# Mutating a minibinder against a relaxase/mobilization nuclease domain-containing protein

Target, from Enterobacteriaceae: MIVGFSRHGTGGGAGPVGYVIDKTRPGREDSPPEVLRGSPDATRKLIDSLDFRHKYTSGVLSFAPEEKVTPEMEREFMDRFEQVAFAGLEADQYNILWVRHTHAGHHELHFVTPR

Starting binder: EPEYENLSPEELREKLLEMEAEAVKKAKKIAGDSAEDEKKRFAIYRKLLDDEVKLWLKWEKGQEEKEKKQQ

Predicted starting complex, target first:
């Protein structure tokens, strides 16, 4: 498992949200992105509403092709990420979008969260 | 506790990659395919995730404070 954090996001929400949900990119047609948690529209709108220079963070949990990733494991990784990243916040005090990608022949869990 | 908040973005990425390489090395020492072996590999990656998210949050918070001082 490799974890990639993007640098601070300075653009609007359409870029990062559009990238993770776009079904038309090469290789994605037969294995389209699947939203696991959150709402692409809500996350995009929240990012667009911010007046900070760095409006969002995005990243990926990337697994090797030989690594088994079950739906239960996905839930545990997403839960642990949120528990650590948003410690001290209630569920209605933060926003995060999770999207599964499998089109590259391995499991990827992408996230986008407004700052 | 190390002063990770002062890392450059490149240094942060290198530290994260080092932590990941160590976790992969540990996971590869578990060679079996039993349910117990899968559970051990999973626990290694869960700890890696916890440690990386904590490091990233400390780094992000430090960057925020630097931005406030510049304004």
């Amino acid at each position: 498992m490799i974890v990639g954090f993007s640098r601070h996001g300075t653009g609007g929400g359409a870029g990062p949200v559009g990238y993770v949900i776009d079904k038309t990119r090469p290789g994605r047609e037969d294995s389209p992105p699947e939203v696991l948690r959150g709402s692409p529209d809500a996350t995009r709108k929240l990012i667009d509403s911010l007046d900070f220079r760095h409006k969002y963070t995005s990243g990926v949990l990337s697994f090797a092709p030989e690594e088994k990733v079950t739906p239960e494991m996905e839930r545990e990784f997403m839960d642990r990420f949120e528990q650590v990243a948003f410690a001290g916040l209630e569920a209605d005090q933060y926003n995060i979008l999770w999207v599964r990608h499998t089109h590259a022949g391995h499991h990827e869990l992408h996230f986008v969260t407004p700052r | 506790e190390p002063e990770y908040e002062n890392l450059s973005p490149e240094e942060l990425r290198e530290k994260l990659l080092e932590m990941e390489a160590e976790a992969v090395k540990k996971a590869k020492k578990i060679a079996g395919d039993s349910a117990e072996d899968e559970k051990k590999r999973f626990a290694i990656y869960r700890k890696l995730l916890d440690d990386e998210v904590k490091l990233w949050l400390k780094w992000e918070k430090g960057q925020e404070e630097k931005e406030k001082k510049q304004q």

All structures and binding outcomes here are computed predictions, not measurements.

## The two binder helices and the target's N-terminus

Q: With the starting binder as the reference, what do Glu10Gln, Glu20Gln, Phe42His and Glu60Asp do?

A: Predicted affinity is about the same. On binder helix 1, position 10 makes no lasting contact, and Gln20 preserves the hydrogen bond to the backbone of target Val3. On helix 2, His42 still lies against target Met73 and Phe77 but leaves Glu76, while the shorter Asp60 keeps the salt bridge to target Arg115 and loses His8. Binder Tyr45 and Leu49 also shed contacts, at no evident net cost. The mutations are not kept.

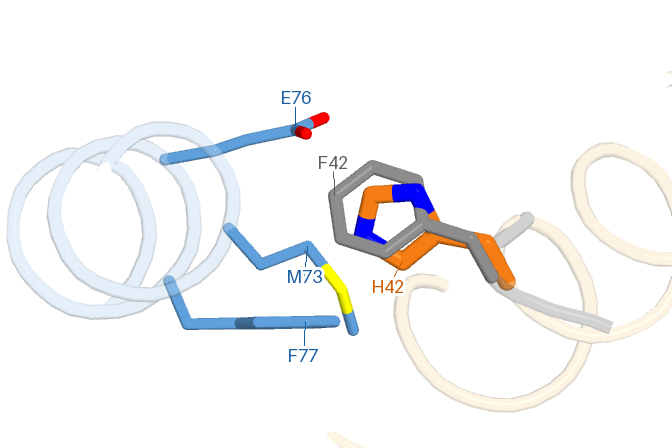
Phe42His beside target Met73, Glu76 and Phe77, with the old side chain gray, the new one orange and target residues blue. These views use one predicted model apiece and draw its polar contacts as dashes; the text goes by what most predictions agree on, which may be fewer bonds.

Q: How does the mutant with Leu16Phe, Tyr45Met and Asp50Glu fare?

A: It is predicted to weaken binding. In the reference, binder Leu16 rests on target Phe5, Asp50 pairs with target Arg80, and Tyr45 touches target Met1 and Phe77 while hydrogen-bonding to target Glu67. Methionine lacks tyrosine's ring and hydroxyl, which may matter, but the mutant cannot be placed reliably enough to tell.

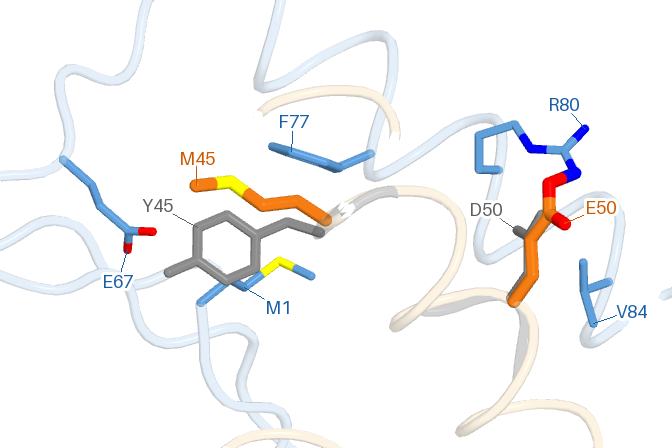
Tyr45Met and Asp50Glu near target Met1, Glu67, Phe77 and Arg80.

Q: What follows from Glu20Arg, Trp59Met and Glu60Ala?

A: The set is computed to be unfavorable, and its bound arrangement is uncertain. A long, positive arginine may fit poorly where binder Glu20 meets target Ile2 and Val3. Alanine cannot reproduce Glu60's polar bonds to target His8 and Arg115, while binder Trp59 only grazes His8 to begin with.

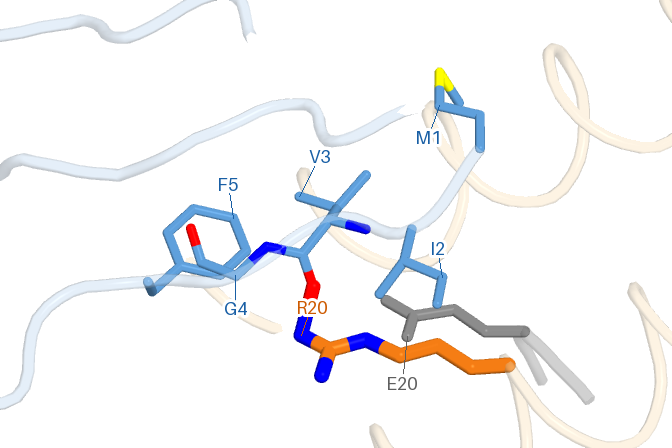
Glu20Arg alongside target Met1 through Phe5.

Q: Do Arg13Glu and Ala35Lys make a difference?

A: They are computed to be neutral and are not kept. Neither binder position holds a steady contact before or after, which probably explains why the charge changes count for little.

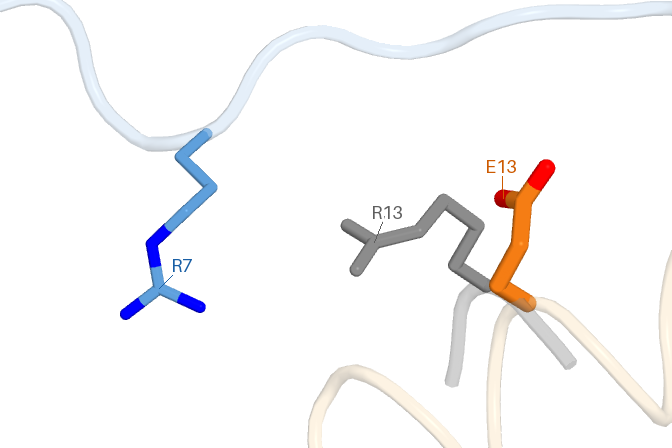
Arg13Glu with target Arg7.

## Helix 2 and the target's hydrophobic surface

Q: What is the effect of Tyr45Phe with Trp56Phe?

A: The pair is predicted to destabilize the complex. Binder Phe45 lacks the hydroxyl that bonds to target Glu67, and Phe56 offers a smaller ring where tryptophan covers target Phe5 and Thr57. No dependable structure emerges, and either mutation could be responsible.

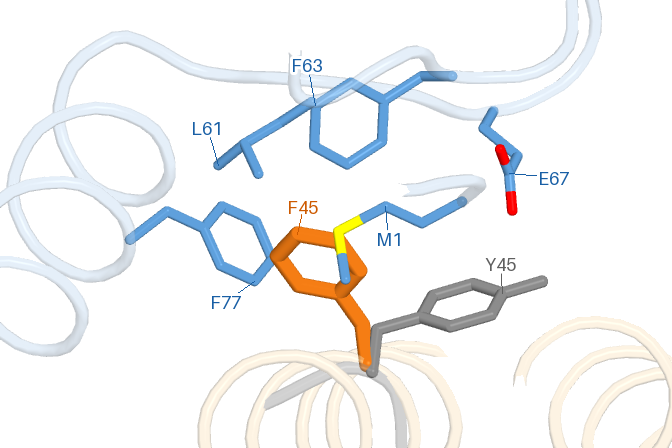
Tyr45Phe overlaid on the reference pose, near target Met1, Glu67 and Phe77.

Q: How do Arg46Ala, Leu49Ile, Lys54Tyr and Glu60Gln compare with the reference?

A: Predicted affinity is lower, with the new contacts unresolved. The binder loses the charges behind its salt bridges from Arg46 to target Glu76 and from Glu60 to target Arg115. It also reshapes Leu49, which nestles among target Leu61, Phe77 and Phe81, and replaces the lysine beside target Val84 with a bulky ring. These effects cannot be separated.

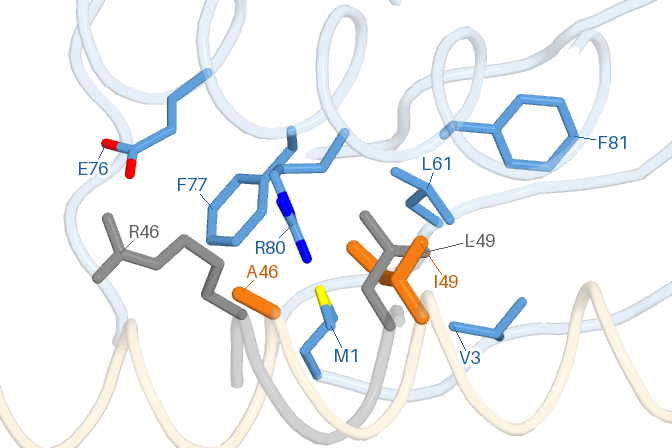
Leu49Ile and Arg46Ala with target Leu61, Glu76, Phe77 and Phe81.

Q: What about Asp50Phe, Glu52Phe, Glu60Ile and Glu64Lys?

A: This mutant is predicted to weaken binding, and its placement is unclear. In the reference, binder Glu52 lies against target Val3, while the other mutated acids pair with target Arg80 or Arg115. Removing them and putting a lysine near Arg115 plausibly spoils the charge match.

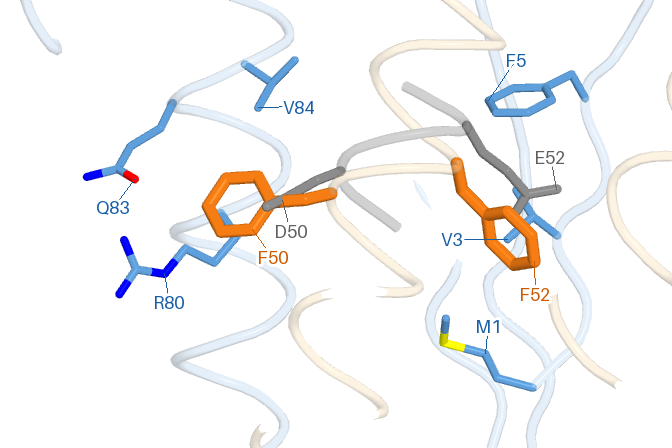
Asp50Phe and Glu52Phe near target Val3, Phe5, Arg80 and Val84.

Q: What happens with Leu49Ile, Lys54Arg, Leu57Ile and Glu67Pro?

A: Predicted affinity hardly moves, though the complex is not modelled with confidence. The isoleucines stay hydrophobic and the arginine stays positive, which may suit the surface around target Phe81, Val84 and Ala85. Proline cannot make binder Glu67's side-chain hydrogen bonds, so the link to target His54 may go. The reference stands.

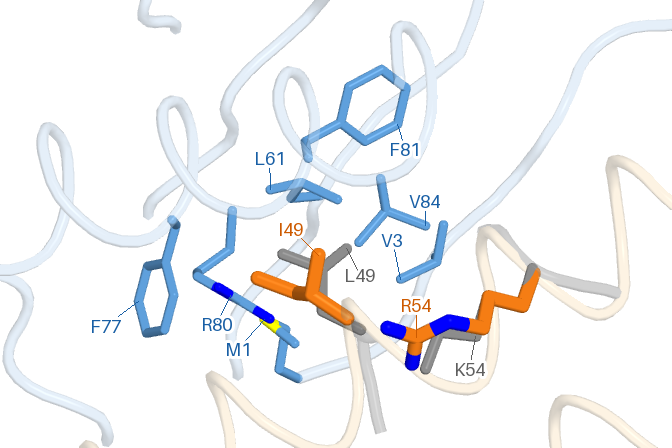
Leu49Ile and Lys54Arg beside target Leu61, Phe77, Phe81 and Val84.

Q: How does the binder respond to Glu20Met, Tyr45Phe and Leu49Thr?

A: The combination is computed to be unfavorable. Binder positions 20 and 45 lose the polar groups suited to bonding with target Val3 and Glu67, and a small, polar threonine probably fills Leu49's hydrophobic site poorly. Without a trustworthy structure, these remain inferences.

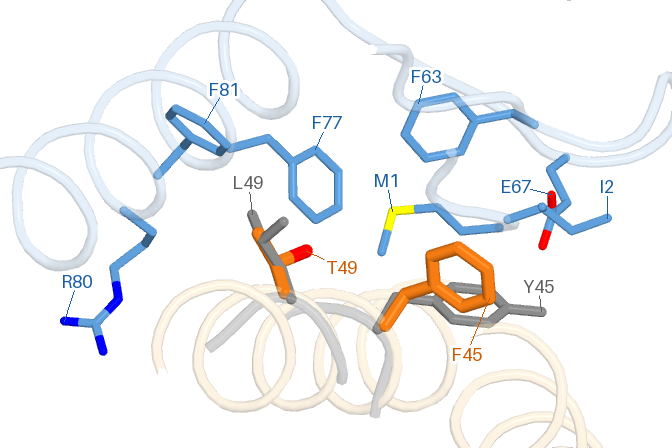
Tyr45Phe and Leu49Thr overlaid on the reference pose, with target Glu67, Phe77 and Phe81.

Q: What comes of Glu20Asn, Val24Ile, Val53Leu and Glu67Tyr?

A: Predicted binding is essentially unchanged, so the reference stays. Binder Asn20 holds the backbone bond to target Val3, and Ile24 only brushes the target's N-terminus. Leu53 reaches target Phe5 as well as Phe81, Val84 and Ala85. Gains may be offset by losses: binder Leu57 leaves Ala85, and Tyr67 gives up the hydrogen bond to target His54.

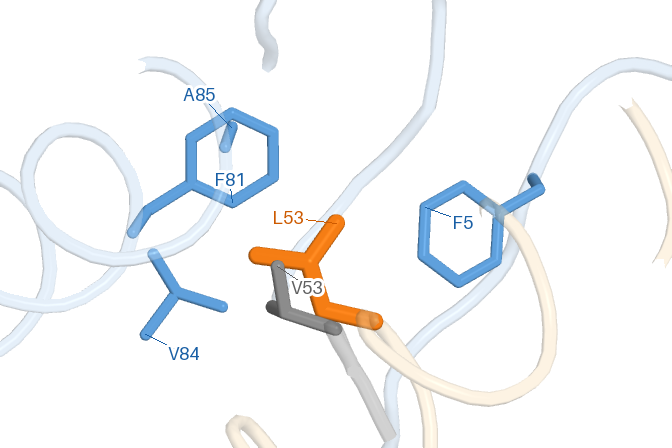
Val53Leu among target Phe5, Phe81, Val84 and Ala85.

Q: What do Arg46Pro, Glu52Asp and Glu67Asp do together?

A: They are computed to be neutral and are not adopted. Although proline usually strains a helix, binder Pro46 sits against target Phe77 and Arg80, perhaps making up for the lost salt bridge to Glu76. The shorter binder Asp52 and Asp67 only skim their respective target partners, Val3 and His54.

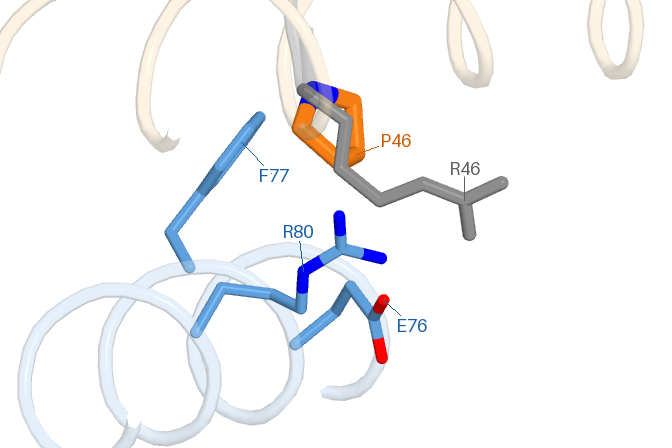
Arg46Pro with target Glu76, Phe77 and Arg80.

Q: How does a mutant carrying Leu49Lys, Glu52Leu, Glu60Val and Gln63Glu do?

A: It is predicted to destabilize the complex, and its geometry is unsettled. Binder Lys49 would bring a charge among target Leu61, Phe77 and Phe81, where shedding water is likely to be costly. Val60 cannot form a salt bridge with target Arg115, while binder Gln63 has no regular partner to lose.

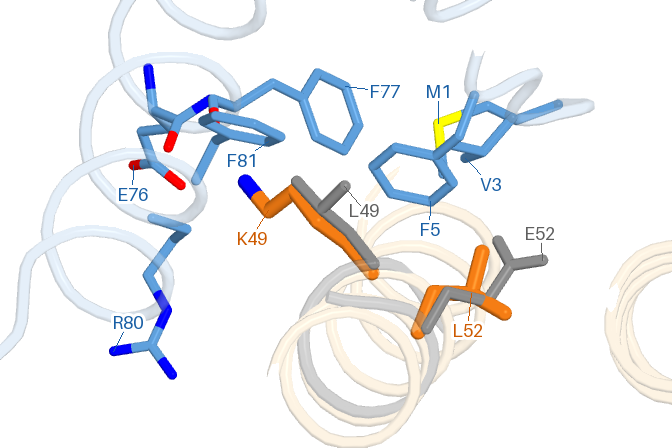
Leu49Lys and Glu52Leu overlaid on the reference pose, near target Val3, Phe77 and Phe81.

Q: And if Glu52Leu comes with Leu57Val and Glu60Ser?

A: Predicted affinity is level with the reference, which is retained. Binder Leu52 still meets target Val3, Val57 keeps target Ala85 but loses Val84, and Ser60 has no lasting contact. Glu60's bonds thus look dispensable here, pointing suspicion at Leu49Lys in the previous mutant.

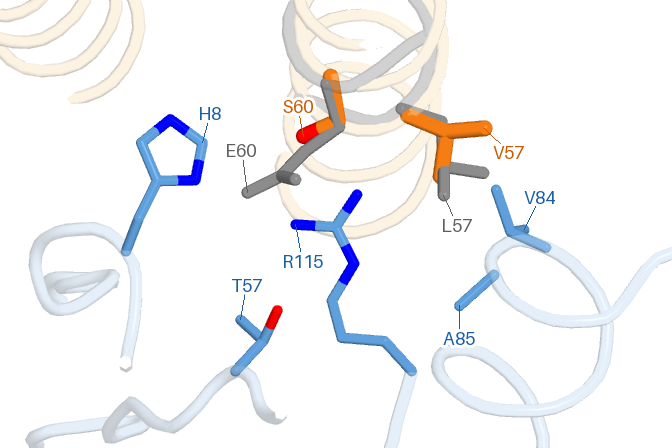
Glu60Ser and Leu57Val with target His8, Val84, Ala85 and Arg115.

Q: What results from Glu20Phe, Arg46Val, Leu49Thr and Glu67Ser?

A: Predicted affinity is lower, and no clear binding mode appears. Threonine again replaces binder Leu49, and phenylalanine offers no side-chain hydrogen bond to target Val3. These seem likelier causes than the mutations at binder positions 46 and 67, where earlier mutants give up polar bonds without net cost.

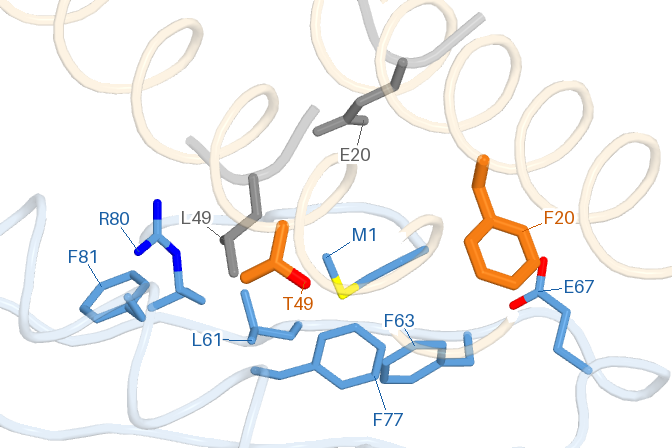
Leu49Thr and Glu20Phe with target Met1, Leu61, Phe77 and Phe81.

Q: What is the outcome of Glu20Asn, Phe42Met and Val53Ile?

A: Predicted affinity is far higher, and this mutant becomes the reference. Binder Asn20 keeps target Ile2 and Val3, Met42 keeps target Met73, Glu76 and Phe77, and Ile53 keeps target Phe81, Val84 and Ala85. Elsewhere, binder Leu48 gains target Val3, and Glu60 loses its salt bridge. Such similar contacts do not explain so large a gain. Flexible methionine and the larger isoleucine may simply fit the same surfaces more snugly.

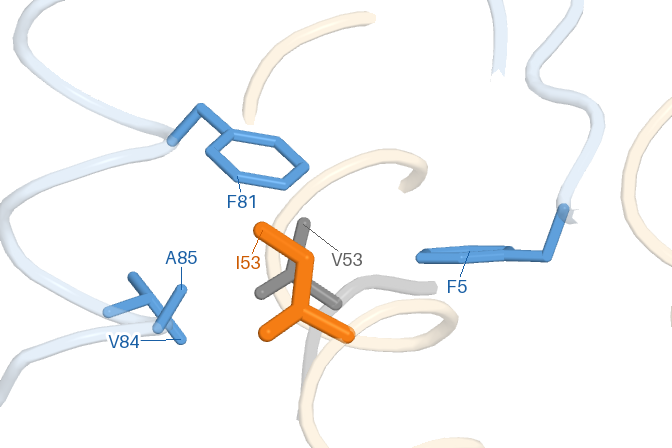
Val53Ile among target Phe5, Phe81, Val84 and Ala85.

## The rim around the hydrophobic surface

Q: On this reference, what do Arg46Leu and Glu64Asp do?

A: They are predicted to strengthen binding, and both are carried forward. Binder Leu46 trades the salt bridge with target Glu76 for contact with Phe77 while staying against Arg80. This may extend the hydrophobic patch and relieve repulsion between arginines. Binder Asp64 still pairs with target Arg115, and binder Glu60 regains its own bridge there, so either mutation may contribute.

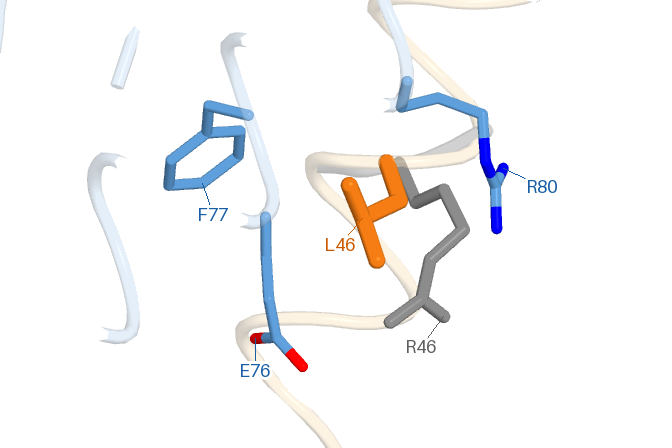
Arg46Leu beside target Glu76, Phe77 and Arg80.

Q: What happens on adding Glu14Lys, Asp50Glu, Trp56His and Leu57Gln?

A: The set is predicted to stabilize the complex and joins the reference. Binder Gln57 stays against target Ala85 and adds a hydrogen bond to its backbone, which leucine's side chain cannot do. Glu50 exchanges the salt bridge with target Arg80 for contact with Val84, and His56 retains target Phe5 but not Thr57. Binder Leu49 gains target Leu61 and leaves Arg80, while Lys14 makes no steady contact. The new hydrogen bond is a plausible contributor, though no mutant isolates it.

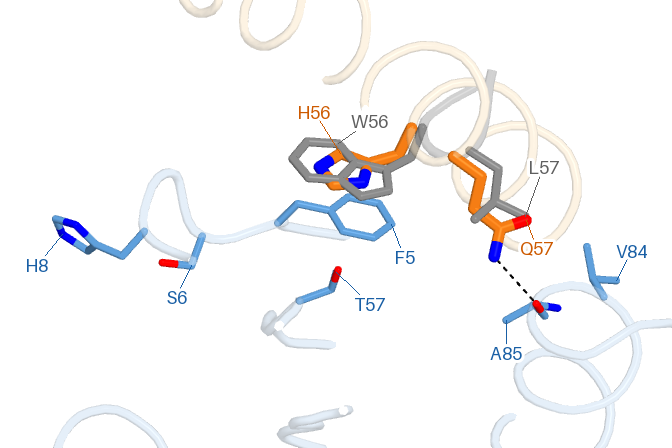
Trp56His and Leu57Gln with target Phe5, Thr57, Val84 and Ala85.

## The whole interface

The best design carries Glu14Lys, Glu20Asn, Phe42Met, Arg46Leu, Asp50Glu, Val53Ile, Trp56His, Leu57Gln and Glu64Asp. Its predicted affinity is far higher than the starting binder's, and its interface is modelled with confidence.

Final binder: EPEYENLSPEELRKKLLEMNAEAVKKAKKIAGDSAEDEKKRMAIYLKLLEDEIKLHQKWEKGQDEKEKKQQ

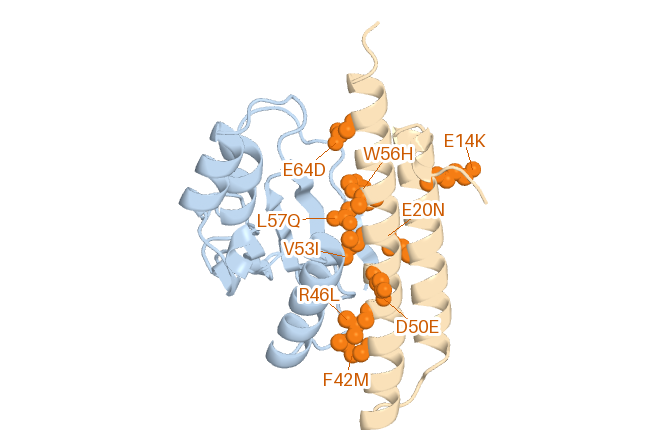
The final complex, with the target pale blue, the binder pale orange and side chains that differ from the start as orange spheres.

The predictions favor a hydrophobic stripe on binder helix 2, with Met42, Leu46, Leu49 and Ile53 covering target Met73, Phe77, Phe81, Val84 and Ala85. Around it they favor hydrogen-bonding side chains: Asn20 for the backbone of target Val3, Tyr45 for target Met1 and Glu67, and Gln57 for the backbone of target Ala85. A ring at binder position 56 meets target Phe5, and an acid at 64 pairs with target Arg115. Binder positions 52, 60 and 67 appear more forgiving.

Because the mutations come in groups, the warnings are inferences too. The predictions disfavor mutants that put a polar or charged residue at binder position 49, replace Tyr45, place arginine or a large nonpolar residue at 20, or strip several acids from helix 2 at once.